# Supplementary Note: An Antibody Fv against a Cohnella DUF1934 Domain-Containing Protein

## The target surface and the starting Fv

The most distinctive residue of this site is an arginine on the target that stands among acidic neighbours, close to a broad hydrophobic patch rich in methionine. The target is a DUF1934 domain-containing protein from Cohnella, and the binder is an antibody Fv with one heavy and one light chain. Structures and binding effects alike were computed with a model, and nothing was measured.

Target sequence: MPEKTNVRIVFRIVREEGTQEMAASGHLHRLVAGWAVTCRMSESPEGSAESDMTLLVKDDEIRMTRKGTVSQDQAFRVGDWREGIVGTPYGEMAVEAWTHRLEAGLSPAGGRVEWEYDMRMADQDFGRCTIRLDISGGTD

Starting binder, heavy and light chains: VH: EVKLEESGGGLVQPGGSMKLSCVASRFLLRYFWINWVRQSPEKGLEWVAQINPFLFPPATHYAESVKGRFTISRDDSKSSVYLQMNNLRAEDTGIYYCTGITYDNWGQGTLVTVSA VL: DIVMTQAAPSVPVTPGESVSISCRSSKSLVSRKGRTQLYWFLQRPGQSPQLLIYRVSNRASGVPDRFSGSGSGTAFTLRISRVEAEDVGVYYCMQNRRARSTFGAGTKLELK

Structure prediction before any mutation:
Amino acid sequence: MPEKTNVRIVFRIVREEGTQEMAASGHLHRLVAGWAVTCRMSESPEGSAESDMTLLVKDDEIRMTRKGTVSQDQAFRVGDWREGIVGTPYGEMAVEAWTHRLEAGLSPAGGRVEWEYDMRMADQDFGRCTIRLDISGGTD
Amino acid sequence: EVKLEESGGGLVQPGGSMKLSCVASRFLLRYFWINWVRQSPEKGLEWVAQINPFLFPPATHYAESVKGRFTISRDDSKSSVYLQMNNLRAEDTGIYYCTGITYDNWGQGTLVTVSA
Amino acid sequence: DIVMTQAAPSVPVTPGESVSISCRSSKSLVSRKGRTQLYWFLQRPGQSPQLLIYRVSNRASGVPDRFSGSGSGTAFTLRISRVEAEDVGVYYCMQNRRARSTFGAGTKLELK
């Protein structure tokens, strides 16, 4: 059994303003205490900026890291405010997230991860966001 | 110092379309929250739309009065943020400004006139 | 959306007098970190809006100390001491508590 599984990931992002979908190719790893989902994403329509994104998925927590020209490191834990960092060439900015729910059903064949949170930045409320990953193409 | 410049306004008939631009001279707009705010004699200043920095997940926000008709976007290669305006109405007439999240820097504005 | 109300559409003033401009919000503007997200702008004739006061009482860079802001919760006041001719224009309050910022209708300061 390969240590990594090639997967297709469909992101569905729901906000008050509407729904966006995007897709990427990546990998799914089983870890001792959860799962890692990795992919490389284009950050612009012309493809001039790319980043490596990793989601570490546990029963009660997701940690998203993104490395590229812009960096992000954000944890999400149900019922808790978690502080994250956005890094740019012009400096860093703190982001806070309060997670209302988190549901993860993953196997070596893929599955679904979904979480819903409120976001704050610059002492301003940015509303509710739901992120869902549908992961397919695993080996099991 | 940061300088923002709007362009692309003009005269358009109701139901028409127009695309506005906001360009920064000292930094890449993809790393900053950018707002469009418009101004008319009837309504004064009215926030229209916002685009976040180049982050995951990406986010755009719209005033209810423009939802479904306006689209905010950006082009990093041109250090620009755009406002695509479709199905324009007389009440969309006004001066359109771009400004950052702290509202301490405003462009000069670009006039949009929607008239038959 | 949070509604911002400036009850007076205009205020006549004589140079050298002091004047106050009022603003109310439909909801509290106090954020989770305890900051009150109320902003004041001046737009002089033919110019873009200029930030005067942020977070109720903090003057923006270059703004004279004759401008001061006060208030809490849902009720706010901009005071201009010793009004000068250059202070003529429209004054707007704005909430920045929610990402969908909203402005008052404006109060025009006019010389008598």

Numbering is sequential along each chain. The arginine is target Arg120, with target Glu96, Asp123 and Asp125 nearby. In the starting model, the light chain brought several basic residues to this area, while heavy-chain CDR-H2 placed Phe56 among target Phe11, Met41, Met53, Met64 and Arg66. Each variant below was compared with the incumbent, the best design up to that point; the starting Fv was the first.

## Light-chain charges and the heavy-chain loops

Variant R32D on the light chain; affinity was predicted to be decreased relative to the incumbent, which was kept. Arg32, in CDR-L1, had formed a salt bridge with target Glu96 and lain against Trp81 and Arg120. Asp32 made only marginal contact with Trp81 and Arg120, and the modelled pose shifted. The likely reason is charge reversal: an acid cannot pair with Glu96 and should be repelled by it.

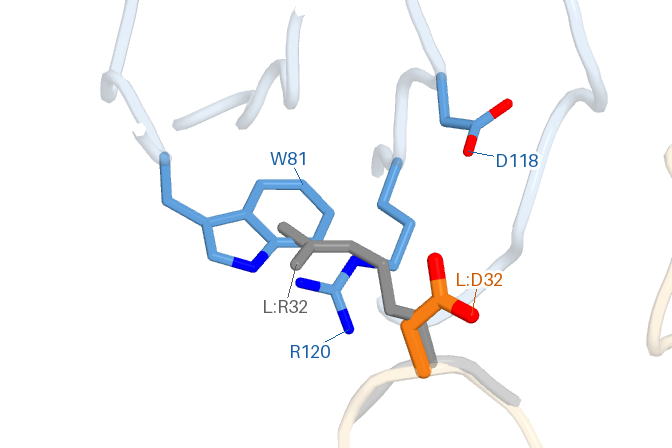
Light-chain R32D near target Trp81, Asp118 and Arg120, with the old side chain in gray, the new one in orange and target residues in blue; the old binder is laid onto the new pose. Dashes in these pictures mark polar contacts in a single prediction; the discussion ignores those that don't recur across predictions.

With R26P + L28F on the heavy chain + K33L on the light chain, the binder was predicted to grip the target far more loosely than the incumbent, which stayed in place. In CDR-H1, Arg26 had no steady target contact, and Leu28 hydrogen-bonded to Tyr90 through its backbone. Light Lys33, in CDR-L1, had formed a salt bridge with Glu96 while lying close to the like-charged Arg120. The model gave no reliable placement for the variant. Leucine cannot replace a salt bridge, which may have contributed, but the three mutations were not separated.

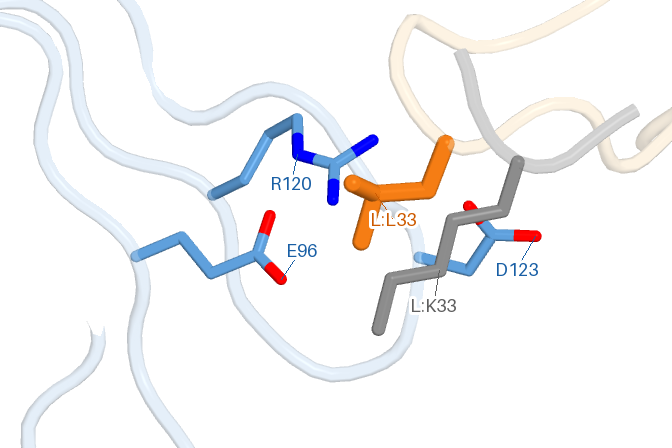
Light-chain K33L near target Glu96, Arg120 and Asp123, with the variant laid onto the earlier design's pose.

The interface after F56L + P58G on the heavy chain + S31A on the light chain was modelled as much less stable, and the incumbent was retained. Phe56 had filled the methionine-rich patch, and its backbone had hydrogen-bonded to target Gln72. Pro58, also in CDR-H2, had touched Met22, and light Ser31 had hydrogen-bonded to Asp123. No new contacts could be read with confidence. Loss of aromatic bulk at position 56 and of the hydroxyl at position 31 may both have hurt, though their shares are unknown.

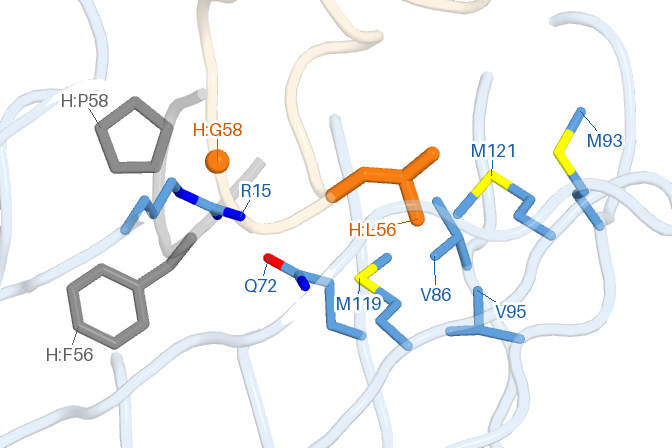
Heavy-chain F56L + P58G near target Arg15, Gln72, Val86, Met93, Val95, Met119 and Met121, with the variant laid onto the earlier design's pose.

It would seem from the prediction that F54L on the heavy chain + S31R + R98L on the light chain left affinity for the target lower, so the incumbent did not change. Phe54, in CDR-H2, had rested on target Glu43 and Ser44. Ser31 had its hydrogen bond to Asp123, and Arg98, in CDR-L3, had used its backbone to reach Gln124. The variant's pose was too uncertain to show what replaced these contacts. They do not explain the result, and no single mutation can be blamed.

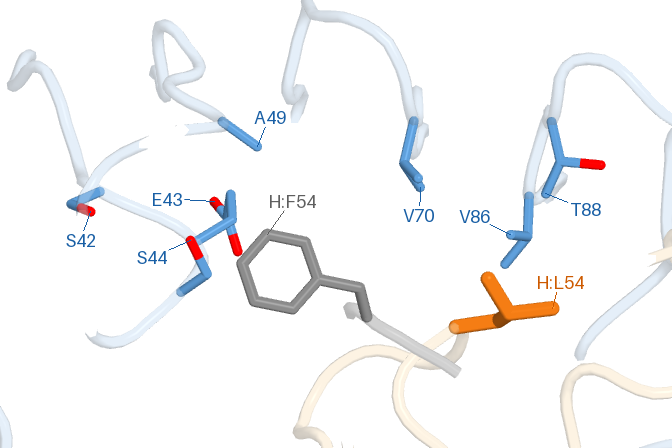
Heavy-chain F54L near target Ser42, Glu43, Ser44, Ala49, Val70, Val86 and Thr88, with the variant laid onto the earlier design's pose.

Light-chain R100D, compared with the incumbent, was predicted to reduce affinity for the target, and it was not carried forward. Arg100, in CDR-L3, had made only slight contact with target Glu17. The model did not resolve the contacts of Asp100. Placing an acid near Glu17 probably swapped a favourable charge for a repulsive one.

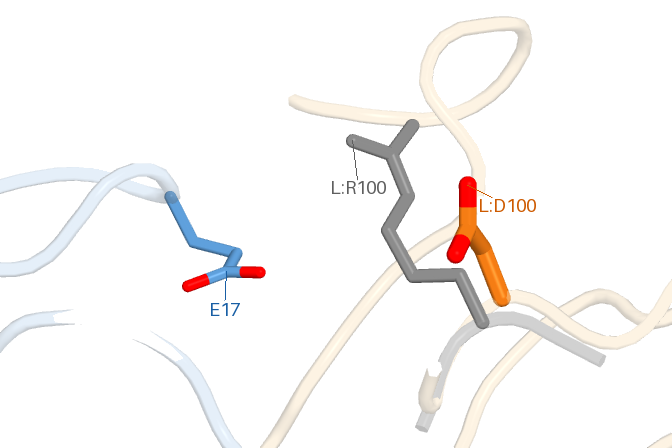
Light-chain R100D near target Glu17, with the variant laid onto the earlier design's pose.

## CDR-H2 and its CDR-H1 neighbours

Variant P53L on the heavy chain; affinity was predicted to be increased relative to the incumbent, and this design became the new incumbent. Position 53, in CDR-H2, had no steady target contact before or after the mutation. The pose shifted around it: heavy Phe32 gained Met93 and Met121 but left Tyr90, and Phe54 gained Val70. In exchange, Trp33 lost Met121 and Phe56 lost Phe11. Any benefit was therefore probably indirect, and the contacts do not settle its cause.

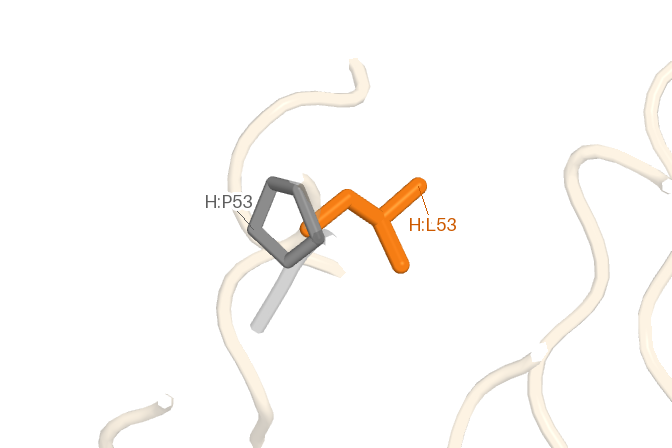
Heavy-chain P53L, with no target residue close enough to be drawn.

With L29A + F32S + F56M on the heavy chain, the binder was predicted to grip the target far more loosely than the incumbent, which was kept. In CDR-H1, Leu29 had met Tyr90, Gly91 and Met93, while Phe32 had met Met93, Met121 and Phe126. Phe56 had been surrounded by Met22, Met41, Met53, Met64 and Arg66. The variant had no dependable pose. Two of the mutations removed much of the hydrophobic surface in CDR-H1, a plausible cause, but the effect of F56M cannot be separated.

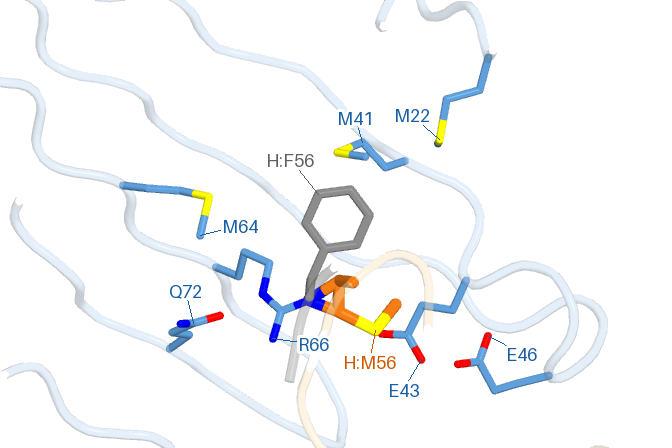
Heavy-chain F56M near target Met22, Met41, Glu43, Glu46, Met64, Arg66 and Gln72.

The interface after L29F + P57I on the heavy chain + K33L on the light chain was modelled as much less stable, and the incumbent stood. Leu29 had its contacts with Tyr90, Gly91 and Met93. Pro57, in CDR-H2, had lain against Ile13 and Ile131 while its backbone hydrogen-bonded to Arg15. Light Lys33 now touched Asp123 and sat near Arg120. The new arrangement was not resolved. Replacing lysine with leucine removed a positive charge beside Asp123, one possible contributor among three.

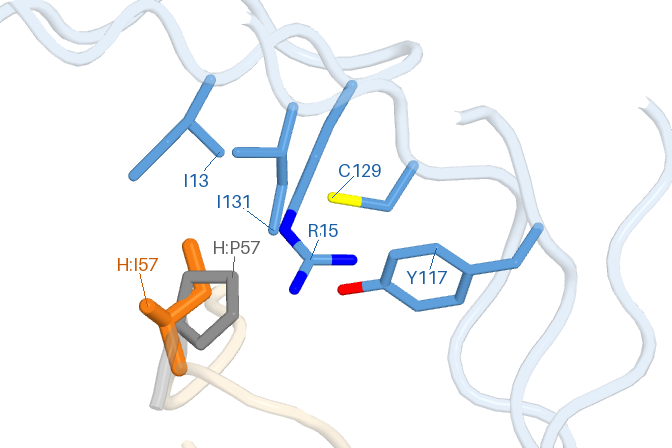
Heavy-chain P57I near target Ile13, Arg15, Tyr117, Cys129 and Ile131, with the variant laid onto the earlier design's pose.

It would seem from the prediction that heavy-chain P58A left affinity for the target much lower, and the incumbent was unchanged. Pro58 had contributed a backbone hydrogen bond to target Arg15. The model gave no trustworthy pose for Ala58. Alanine also has a backbone that could make such a bond, so the known contact does not explain the size of the loss.

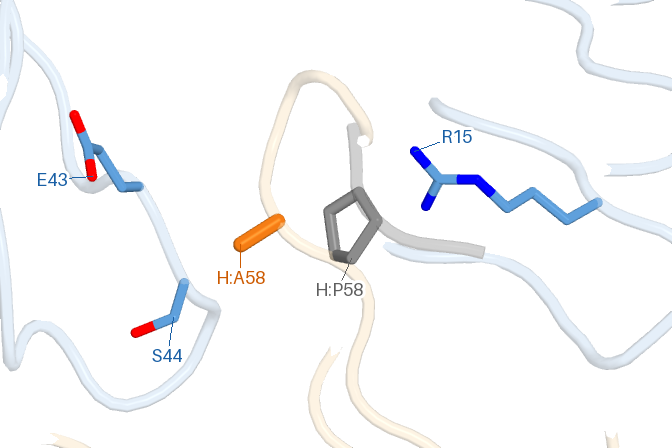
Heavy-chain P58A near target Arg15, Glu43 and Ser44.

Heavy-chain F54V, compared with the incumbent, was predicted to reduce affinity for the target, and it was not adopted. Phe54 had lain against Val70, Thr88, Tyr90 and Met93, with a backbone hydrogen bond to Arg66. Val54 kept that bond but met Val86 and Met121 instead. The pose shifted, Tyr31 gained contacts with Val70, Thr88 and Pro89, and both Leu29 and Phe32 lost Met93. In this setting, the smaller side chain probably covered less hydrophobic surface.

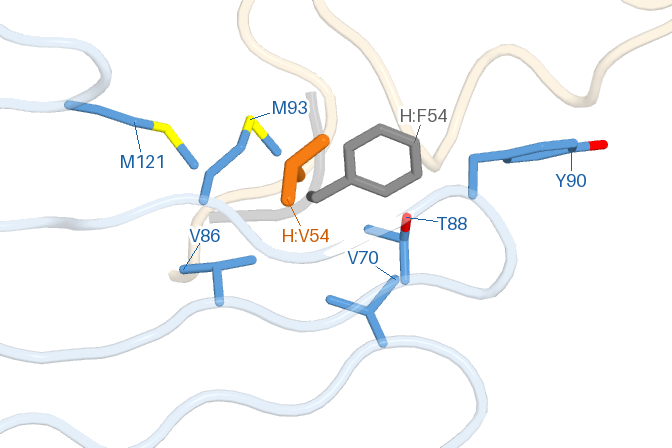
Heavy-chain F54V near target Val70, Val86, Thr88, Tyr90, Met93 and Met121.

Variant F54V + P58A + I101Q on the heavy chain; affinity was predicted to be greatly increased relative to the incumbent, and this design replaced it. Val54 met Val70, Val86 and Met121 and kept its backbone bond to Arg66, while Ala58 kept the one to Arg15. In CDR-H3, Ile101 had touched Gln124, whereas Gln101 had no steady contact. Elsewhere, Trp33 gained Met93 and Arg30 gained Tyr90, but Lys19 lost its salt bridge with Glu46. F54V and P58A had each fared worse alone, and I101Q had not been tried alone. The gain may reflect the combination or the new glutamine; the contacts do not decide.

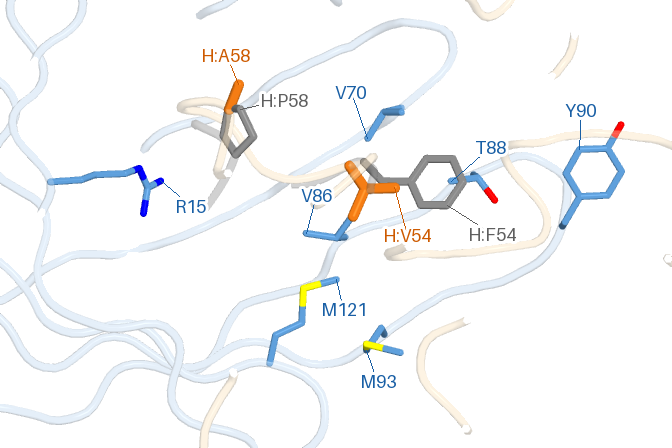
Heavy-chain F54V + P58A near target Arg15, Val70, Val86, Thr88, Tyr90, Met93 and Met121.

With F32L + P57V on the heavy chain + K33R on the light chain, the binder was predicted to grip the target far more loosely than the incumbent, which remained. Phe32 had met Glu92, Met93 and Met121; Leu32 met Val86 and Met93. Pro57 had lain against Ile13, Cys129 and Ile131, with its backbone bonded to Arg15, but Val57 had no steady contact. Light Lys33 had paired with Glu83 and Glu96, whereas Arg33 paired with Asp123 and crowded Arg120. The pose also shifted. Losing the hydrophobic contacts of Pro57 is a plausible factor, though not an isolated one.

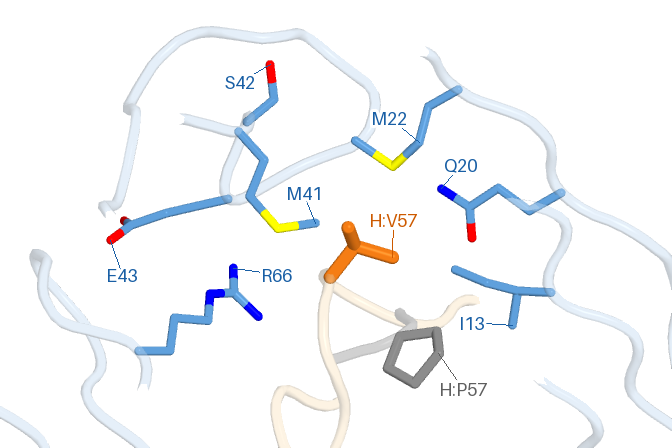
Heavy-chain P57V near target Ile13, Gln20, Met22, Met41, Ser42, Glu43 and Arg66.

## CDR-L1 beside Asp123 and Arg120

The interface after light-chain S31T was modelled as about as stable as before, and the incumbent was kept. Ser31 had both touched and hydrogen-bonded to Asp123, and Thr31 did the same. Heavy Trp33 gained Ala122, and light Gln37 gained a hydrogen bond to the backbone of Asp123. Both side chains carry a hydroxyl, which probably explains why the exchange was neutral.

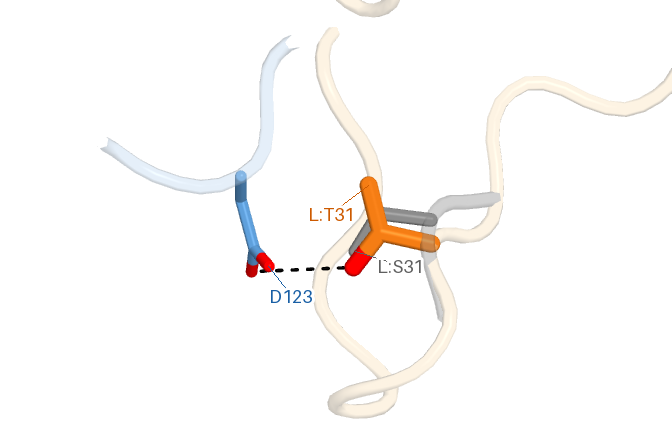
Light-chain S31T near target Asp123.

It would seem from the prediction that light-chain R32H left affinity for the target about where it was, and the incumbent again stayed. Arg32 had formed a salt bridge with Glu96 and lain against Trp81 and Arg120. His32 gave up the contacts with Glu96 and Trp81 but hydrogen-bonded to Arg120 and rested on it. That new polar contact probably offset the lost salt bridge.

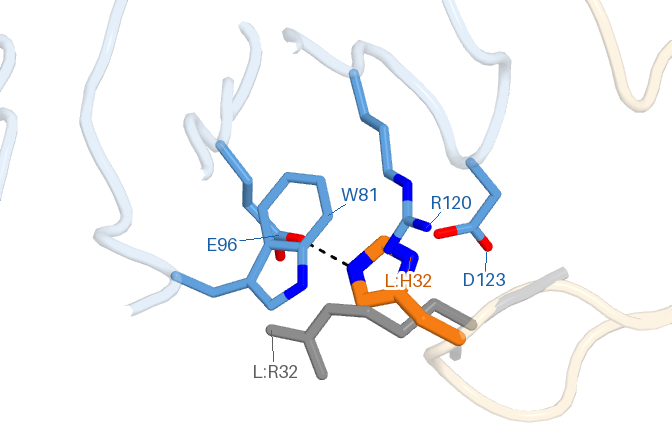
Light-chain R32H near target Trp81, Glu96, Arg120 and Asp123.

## The best design

The overall best design carried heavy-chain P53L + F54V + P58A + I101Q and an unchanged light chain. Its affinity was predicted to be far higher than that of the starting Fv.

Final binder, heavy and light chains: VH: EVKLEESGGGLVQPGGSMKLSCVASRFLLRYFWINWVRQSPEKGLEWVAQINLVLFPAATHYAESVKGRFTISRDDSKSSVYLQMNNLRAEDTGIYYCTGQTYDNWGQGTLVTVSA VL: DIVMTQAAPSVPVTPGESVSISCRSSKSLVSRKGRTQLYWFLQRPGQSPQLLIYRVSNRASGVPDRFSGSGSGTAFTLRISRVEAEDVGVYYCMQNRRARSTFGAGTKLELK

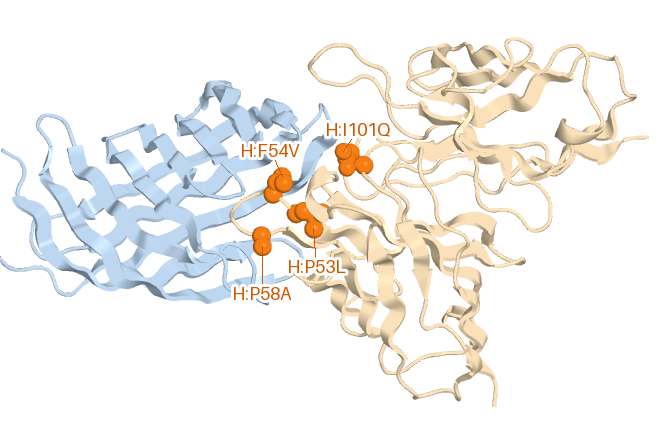
The whole final complex, with the target in pale blue, the binder in pale orange and the side chains that differ from the start as orange spheres.

## What this target wants from a binder

The predictions favor a heavy chain that supplies hydrophobic surface and a light chain that supplies positive charge and hydrogen bonds. In CDR-H2, they favor phenylalanine at 56, among target Phe11, Met22, Met41, Met53, Met64 and Arg66, and proline at 57, against Ile13, Cys129 and Ile131. Leucine or methionine at 56, and isoleucine or valine at 57, appeared only in losing combinations, so their individual costs remain uncertain. The same caution applies to replacing Leu29 and Phe32 in CDR-H1, which meet the surface around Tyr90 and Met93.

Leucine was favored over proline at heavy position 53, despite making no direct contact. Valine at 54 and alanine at 58 were favored only together with glutamine at 101; each was unfavorable alone in the earlier background. These positions are best judged as a set.

On the light chain, the predictions favor arginine or histidine at 32, near Glu96 and Arg120, and disfavor aspartate. Serine and threonine served equally well at 31, beside Asp123. Lysine at 33 suits the acids Glu83 and Glu96, although its replacements were tested only in combinations. Arg35 and Arg97, which were never varied, pair with Asp123 and Asp125, and Arg100 pairs with Glu17 in the final model. The clearest thing to avoid is an acidic side chain facing the target's acids, as the separate losses at light positions 32 and 100 suggest.